# A minibinder for a Nocardia RidA family protein

The binder covers a stretch of β-sheet on its target, a RidA family protein from Nocardia, along with neighboring loops and the edge of a helix. All structures here are computer models, and their effects on binding are predicted rather than measured.

Target sequence: MQSSIEVDGVGRLSHLGRSKHWTGRLQLAGVDEPVELSVAGTPDGPTAAQVEAIVALVAHSSTLRRDAEAGLADLLVEAEMPPSSVWKVFDFAEIEVPHETYDPSAIHVLVGLEHVDYPDEFRPAIDVVNGVVVQVLSGT

Starting binder, 81 residues: MVIARKINKIVARFKRPGEPELYVFKNNEGGFVVLIVDEEGNRFYFFMNKEDSEKMEKMDEEEIKEFAAEKADEVVEKYEI

Each trial mutates the binder and compares it with the running best, initially the starting design.

## Trial 1: p.Arg5Lys and p.Phe47Tyr

What follows from p.Arg5Lys in a loop and p.Phe47Tyr in strand 4? The pair is predicted to weaken binding. Originally, binder Arg5 forms a salt bridge with target Asp74, and binder Phe47 rests against target Pro98, His108 and Leu110. The variant cannot be docked reliably, so its contacts are unknown, and the starting design stays.

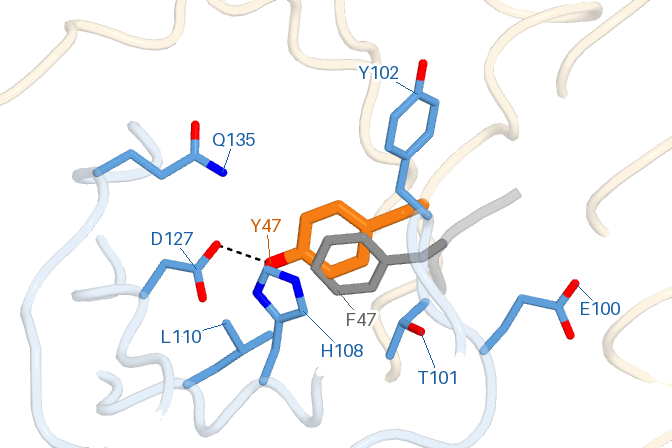
Position 47 carries p.Phe47Tyr near target His108, Leu110 and Asp127, with the old side chain gray, the new one orange and target residues blue. The close-ups each come from a single predicted structure, whose polar contacts are dashed; some don't hold up in repeat predictions, and the text doesn't count them.

## Trial 2: p.Lys78Glu

How does p.Lys78Glu, a charge reversal in helix 2, fare? It is expected to enhance affinity. Binder Lys78 only grazes target Lys20, whereas glutamate lies against it and forms a salt bridge. Replacing a like charge with an opposite one probably explains the gain, though binder Ala4 also meets target Val133. This becomes the running best.

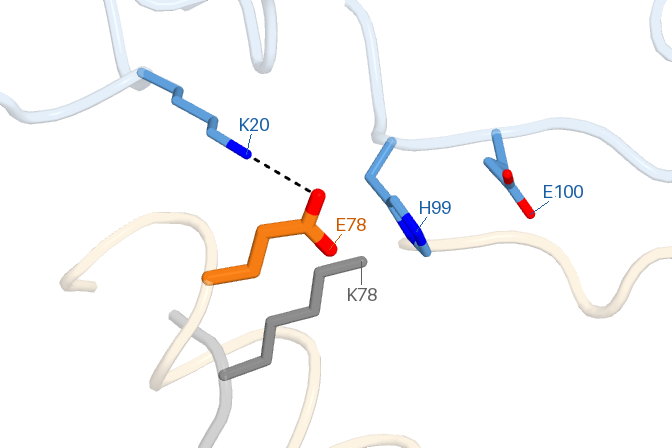
The p.Lys78Glu site is shown with target Lys20, His99 and Glu100.

## Trial 3: p.Met48Gln and p.Asn49His

What do the adjacent loop mutations p.Met48Gln and p.Asn49His do? Together they are predicted to weaken binding. Binder position 48 remains marginal, while His49 leans on target Tyr102, which Asn49 only brushes. These contacts do not explain the loss, and neither mutation is kept.

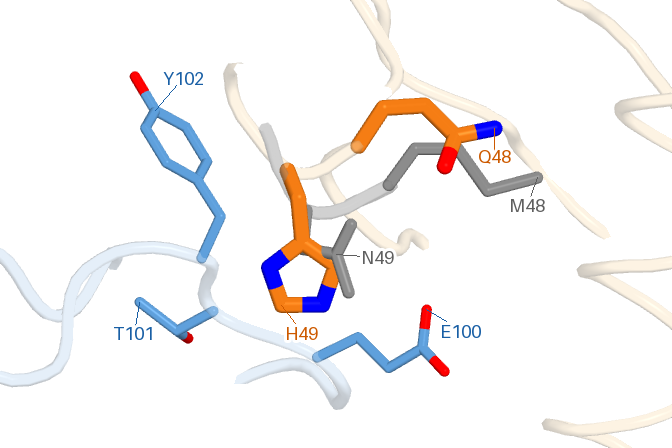
Target Glu100, Thr101 and Tyr102 accompany p.Met48Gln and p.Asn49His.

## Trial 4: p.Phe25Trp

Does the larger ring of p.Phe25Trp in strand 2 matter? Predicted binding is essentially unchanged. Binder Trp25 keeps phenylalanine's contact with target Gly139 and adds a hydrogen bond to target Ser138. An extra bond need not pay, perhaps because it replaces bonds to water. Phenylalanine stays.

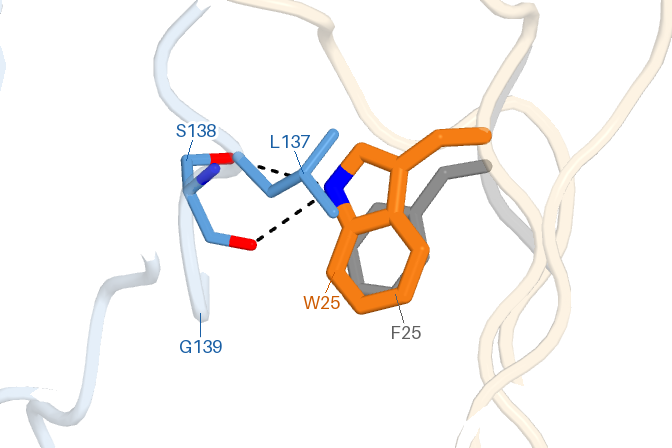
Here p.Phe25Trp appears beside target Leu137, Ser138 and Gly139.

## Trial 5: p.Asn8Tyr and p.Lys50Trp

What happens with p.Asn8Tyr in a loop and p.Lys50Trp in helix 1? Expected affinity is greatly reduced. In the running best, binder Asn8 touches target Leu137 and hydrogen-bonds to the Ser138 backbone, while binder Lys50 lies against target Tyr102. Either bulky ring might crowd its site, but the variant has no trustworthy placement to show this. Both are dropped.

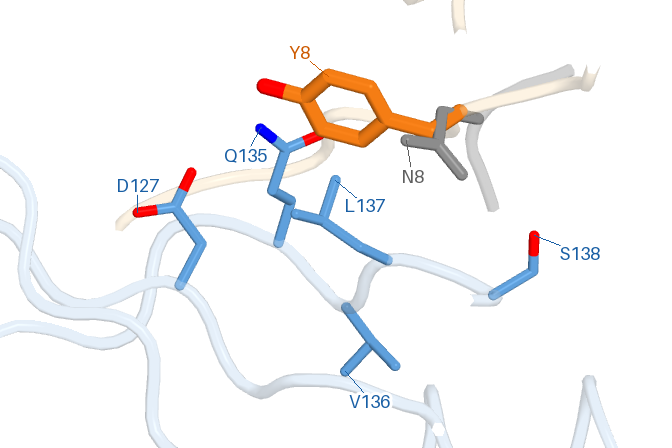
Overlaid on the earlier pose, p.Asn8Tyr is drawn with target Gln135, Val136, Leu137 and Ser138.

## Trial 6: p.Glu29Arg and p.Phe44Val

What comes of p.Glu29Arg in a loop and p.Phe44Val in strand 4? Expected affinity stays about level. Binder position 29 hardly reaches the target with either charge. Binder Val44 gives up phenylalanine's packing against target His21, suggesting that this contact is dispensable or offset by changes elsewhere. The running best stands.

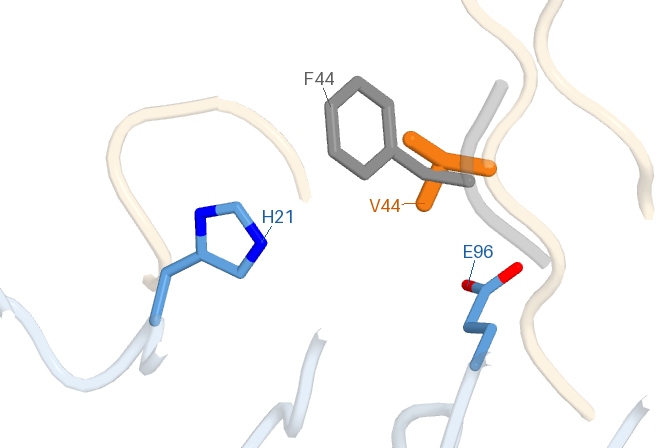
Target His21 and Glu96 are drawn around p.Phe44Val.

## Trial 7: p.Tyr45Val and p.Phe46Leu

How does strand 4 respond to p.Tyr45Val and p.Phe46Leu? The pair is predicted to weaken binding severely. Binder Tyr45 covers target Glu96, Leu110, Ala125 and Leu137, whereas binder Phe46 is peripheral. Losing the tyrosine's broad packing is the likelier cause, although the variant yields no dependable pose. Both rings are retained.

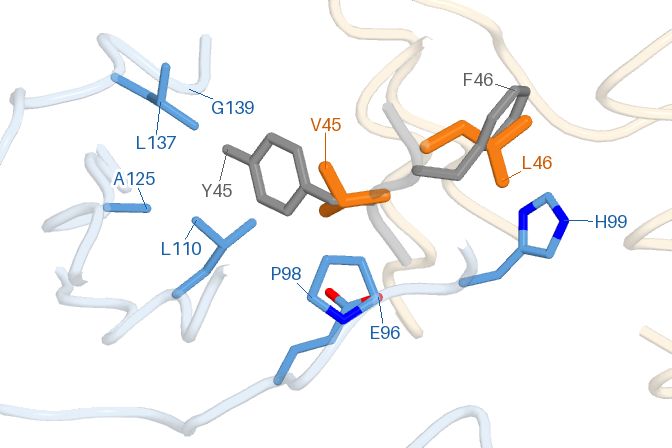
Superimposed on the earlier pose, p.Tyr45Val and p.Phe46Leu appear with target Glu96, Pro98, Leu110 and Leu137.

## Trial 8: p.Arg5Gln and p.Asn49Thr

What is the effect of the loop mutations p.Arg5Gln and p.Asn49Thr? They are predicted to strengthen binding. Binder Arg5, which in this model rests on target Ala70, gives way to a glutamine that hydrogen-bonds to the backbone of target Asp67. Binder position 49 remains marginal. A neutral polar group may suit the target's helix, though the mutations' shares cannot be separated. Both are carried forward.

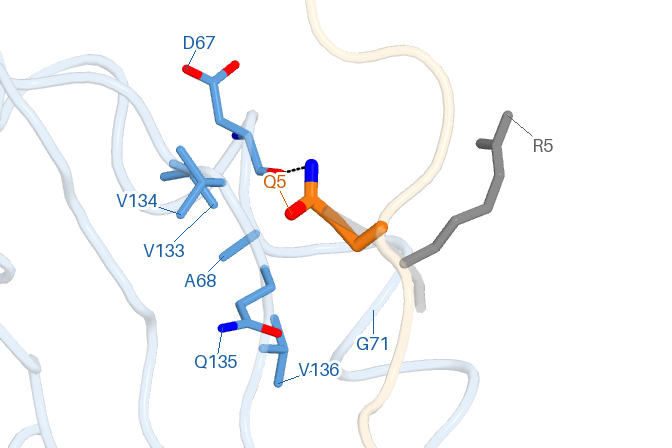
The view of p.Arg5Gln includes target Asp67, Ala68, Gly71 and Val136.

## Trial 9: p.Phe25Tyr and p.Phe44His

What do the more polar rings of p.Phe25Tyr and p.Phe44His bring? The combination is expected to enhance affinity. Binder Tyr25 trades packing on target Gly139 for hydrogen bonds to the backbone of Gly139 and Thr140. Binder His44 hydrogen-bonds to target Glu96, which phenylalanine only skims. Either ring may help by satisfying polar groups, and both join the running best.

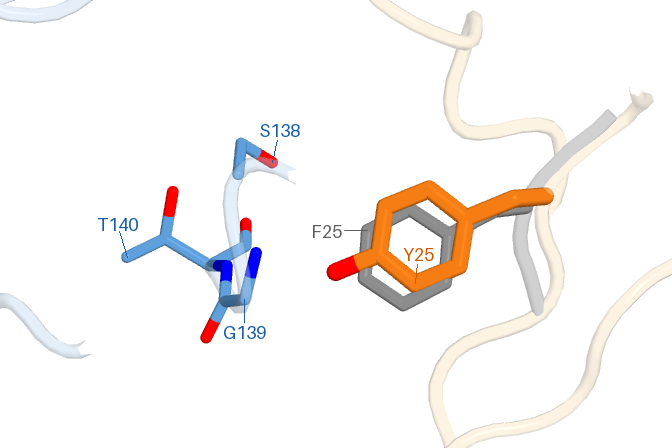
Target Ser138, Gly139 and Thr140 are shown beside p.Phe25Tyr.

## Trial 10: p.Asn8Ala and p.Met48Ala

What happens when p.Asn8Ala and p.Met48Ala trim the loops? Binding is predicted to strengthen, and the binder shifts position. Binder Ala8 loses asparagine's hydrogen bond to target Gln135 but still touches Leu137, and its backbone pairs with target Val136 and Ser138. Binder Lys6 also pairs with target Val136.

A small side chain plausibly lets these backbones approach. Meanwhile, binder position 48 lets go of target Tyr102, and binder Tyr25 loses its recent hydrogen bonds. Both alanines are kept.

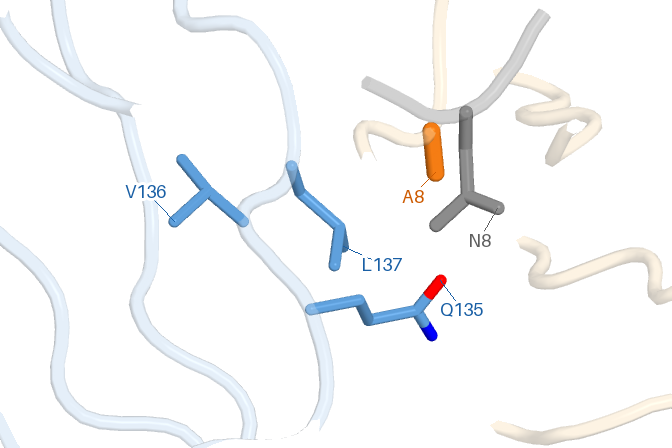
The p.Asn8Ala site is drawn with target Gln135, Val136 and Leu137.

## Trial 11: p.Gln5Phe and p.Phe47Tyr

How do p.Gln5Phe and p.Phe47Tyr fare together? They are expected to reduce affinity sharply. Binder Phe5 spreads over target Gly71, Val133, Gln135 and Val136 but forfeits the bond to Asp67. Binder Tyr47 hydrogen-bonds to target Asp127 but leaves Pro98. The new contacts may not repay those lost, and the pair is discarded.

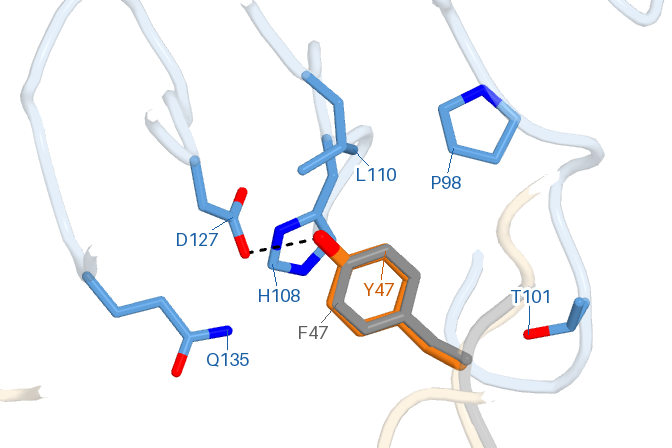
Target Pro98, His108, Leu110 and Asp127 surround p.Phe47Tyr.

## Trial 12: p.Lys9His and p.Tyr45Gly

What results from p.Lys9His in a loop and p.Tyr45Gly in strand 4? Binding is predicted to weaken greatly. Binder Lys9 has a salt bridge with target Glu78, which histidine reduces to a hydrogen bond. Binder Gly45 loses tyrosine's packing on target Leu110 and Leu137 and its backbone bond to Glu96. Glycine offers no hydrophobic cover and can loosen a strand, so it probably contributes. Neither mutation is adopted.

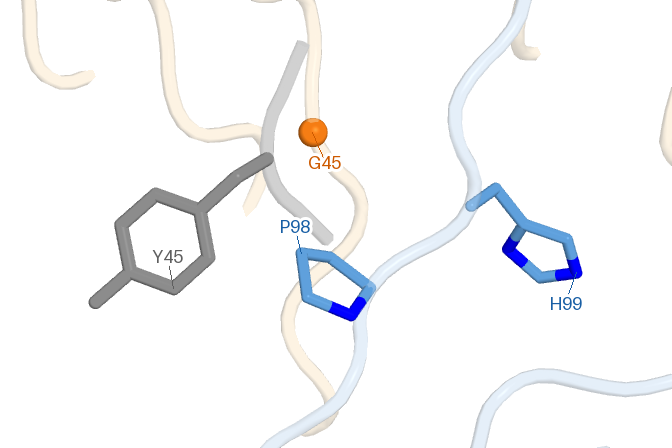
With the old binder laid onto the new pose, p.Tyr45Gly is shown near target Pro98 and His99.

## Trial 13: p.Ala8Leu and p.Val33Ala

What about p.Ala8Leu with p.Val33Ala in strand 3? Reduced affinity is expected. Binder Leu8 preserves the backbone pairing and adds contact with target Gln135, while binder Ala33 loses valine's faint touch on target Gln135 and Leu137. Binder Tyr45 also loses its backbone bond to target Glu96. The cause is unclear, and the running best is unchanged.

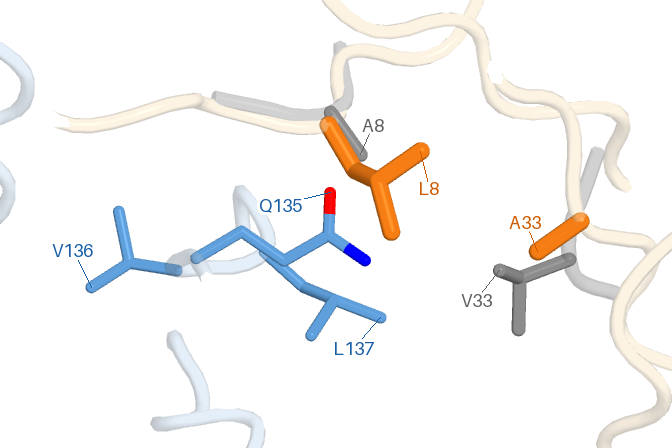
Both p.Ala8Leu and p.Val33Ala appear with target Gln135, Val136 and Leu137.

## Trial 14: p.Gln5Arg and p.Ala8Val

What do p.Gln5Arg and p.Ala8Val do to this loop? They are predicted to weaken binding substantially. Binder Arg5 exchanges the bond to target Asp67 for a salt bridge with Asp74. Binder Val8 touches target Gln135 and Leu137 but no longer pairs with the Val136 and Ser138 backbone. That lost pairing may outweigh the salt bridge. Both mutations are set aside.

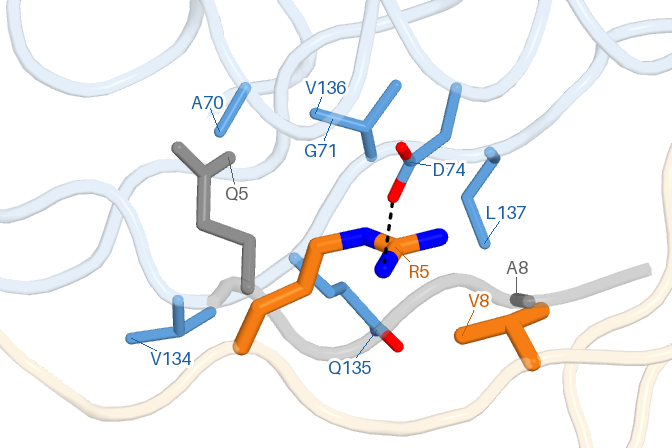
Target Gly71, Asp74, Gln135 and Leu137 are drawn with p.Gln5Arg and p.Ala8Val.

## Trial 15: p.Phe47Trp and p.Glu78Arg

Where do p.Phe47Trp and p.Glu78Arg lead? A large reduction in affinity is expected. Binder Trp47 still rests on target Pro98, His108 and Leu110 but loses Asp127. Binder Arg78 forfeits the salt bridge with target Lys20 and makes no lasting contact. Like charges probably contribute, though the larger ring may too. The pair is not kept.

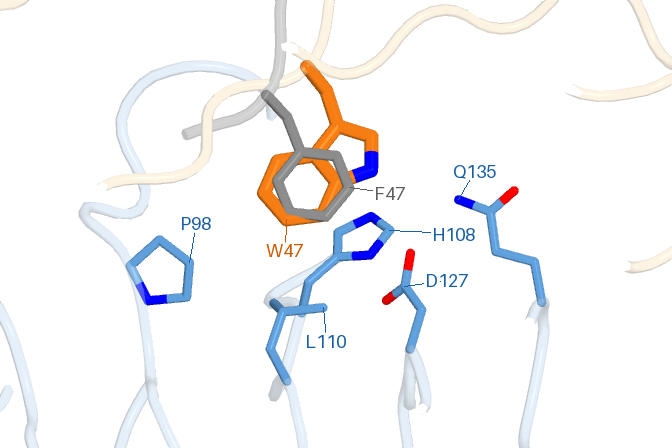
The close-up of p.Phe47Trp includes target Pro98, His108, Leu110 and Asp127.

## Trial 16: p.Val33Ile and p.Asn42Arg

What changes with p.Val33Ile in strand 3 and p.Asn42Arg in strand 4? The pair is predicted to strengthen binding. Binder Ile33, one carbon larger, settles against target Leu137, which valine only grazes. Binder Arg42 just reaches target Glu94, where asparagine has no steady contact, and binder Arg43 gains a salt bridge and backbone bond with that glutamate. Both packing and charge may help. This becomes the running best.

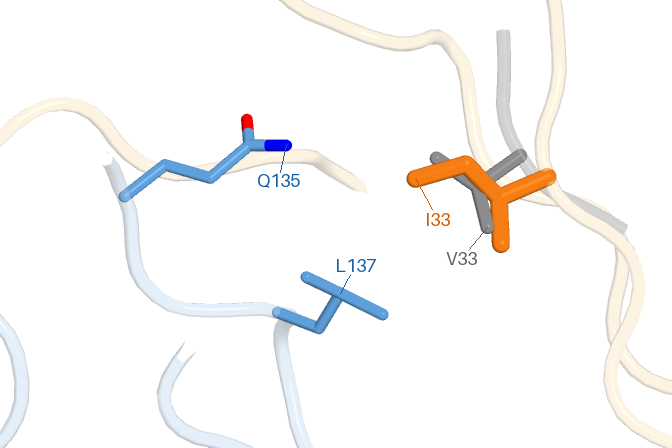
Target Gln135 and Leu137 are shown next to p.Val33Ile.

## Trial 17: p.Asn27Tyr and p.Phe47Val

How do p.Asn27Tyr in strand 2 and p.Phe47Val fare? They are expected to reduce affinity. Binder Tyr27 touches target Gln135 without asparagine's hydrogen bond. Binder Val47 picks up target Tyr102 but loses Leu110 and the backbone bond to Glu100. Either loss could matter, so both mutations are dropped.

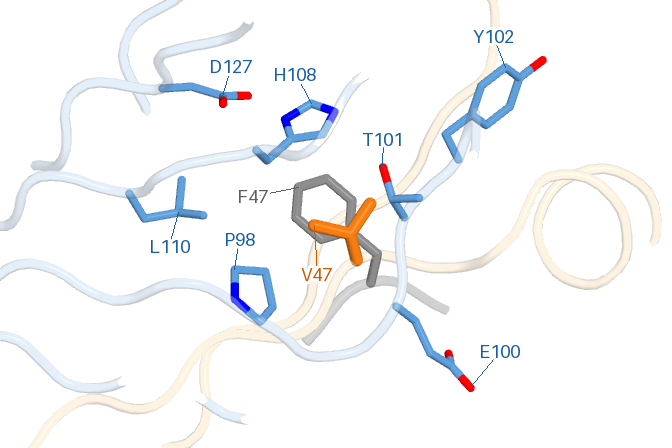
Here p.Phe47Val is drawn with target Pro98, Glu100, Tyr102 and Leu110.

## Trial 18: p.Phe46Ala and p.Glu78Lys

What follows from p.Phe46Ala and p.Glu78Lys? Binding is predicted to weaken greatly. Binder Ala46 meets target Tyr102, whereas phenylalanine skims Pro98 and Glu100. Binder Lys78 has a backbone bond to target Lys20 but no salt bridge, and binder Arg43 loses target Glu94. Undoing trial 2 probably hurts, and removing the ring may disturb the binder's fold. Neither is retained.

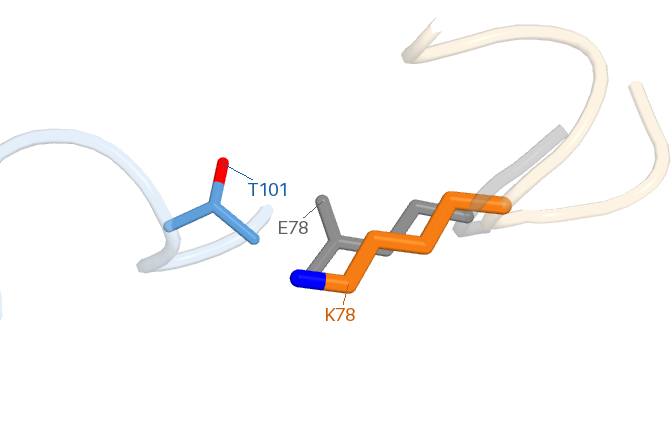
With the old binder laid onto the new pose, p.Glu78Lys appears with target Thr101.

## The resulting design

The overall best comes from trial 16 and carries p.Arg5Gln, p.Asn8Ala, p.Phe25Tyr, p.Val33Ile, p.Asn42Arg, p.Phe44His, p.Met48Ala, p.Asn49Thr and p.Lys78Glu. It is predicted to bind far more strongly than the starting design, with a confidently modelled interface.

Final sequence: MVIAQKIAKIVARFKRPGEPELYVYKNNEGGFIVLIVDEEGRRHYFFATKEDSEKMEKMDEEEIKEFAAEKADEVVEEYEI

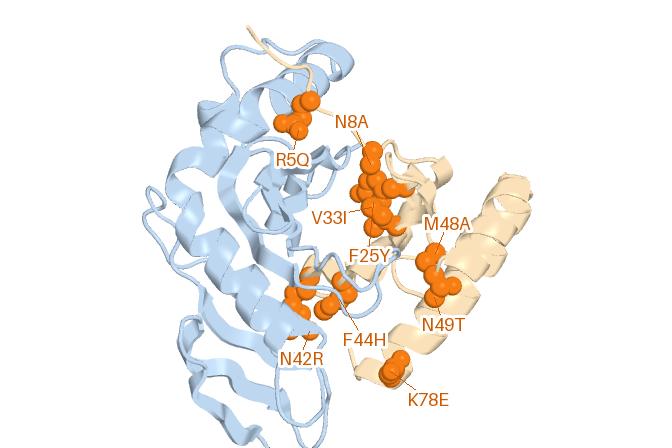
The whole final complex shows the target in pale blue, the binder in pale orange and side chains that differ from the start as orange spheres.

## What this target wants

The predictions favor an aromatic center on the binder: Tyr45 over target Leu110 and Leu137, and Phe47 against target Pro98, His108 and Leu110. Binder Ile33 adds hydrophobic cover on target Leu137. A small residue at binder position 8 appears to suit backbone pairing with target Val136 and Ser138, alongside neutral Gln5.

Around this center, the models favor complementary partners: binder Glu78 for target Lys20, binder Lys9 for target Glu78, binder Arg43 for target Glu94, and binder Asn27 for target Gln135.

They argue against a positive charge at binder position 78, shrinking Tyr45, replacing Phe47, or enlarging Ala8. Only the charge preference is tested in isolation, so the other lessons remain inferences from paired mutations.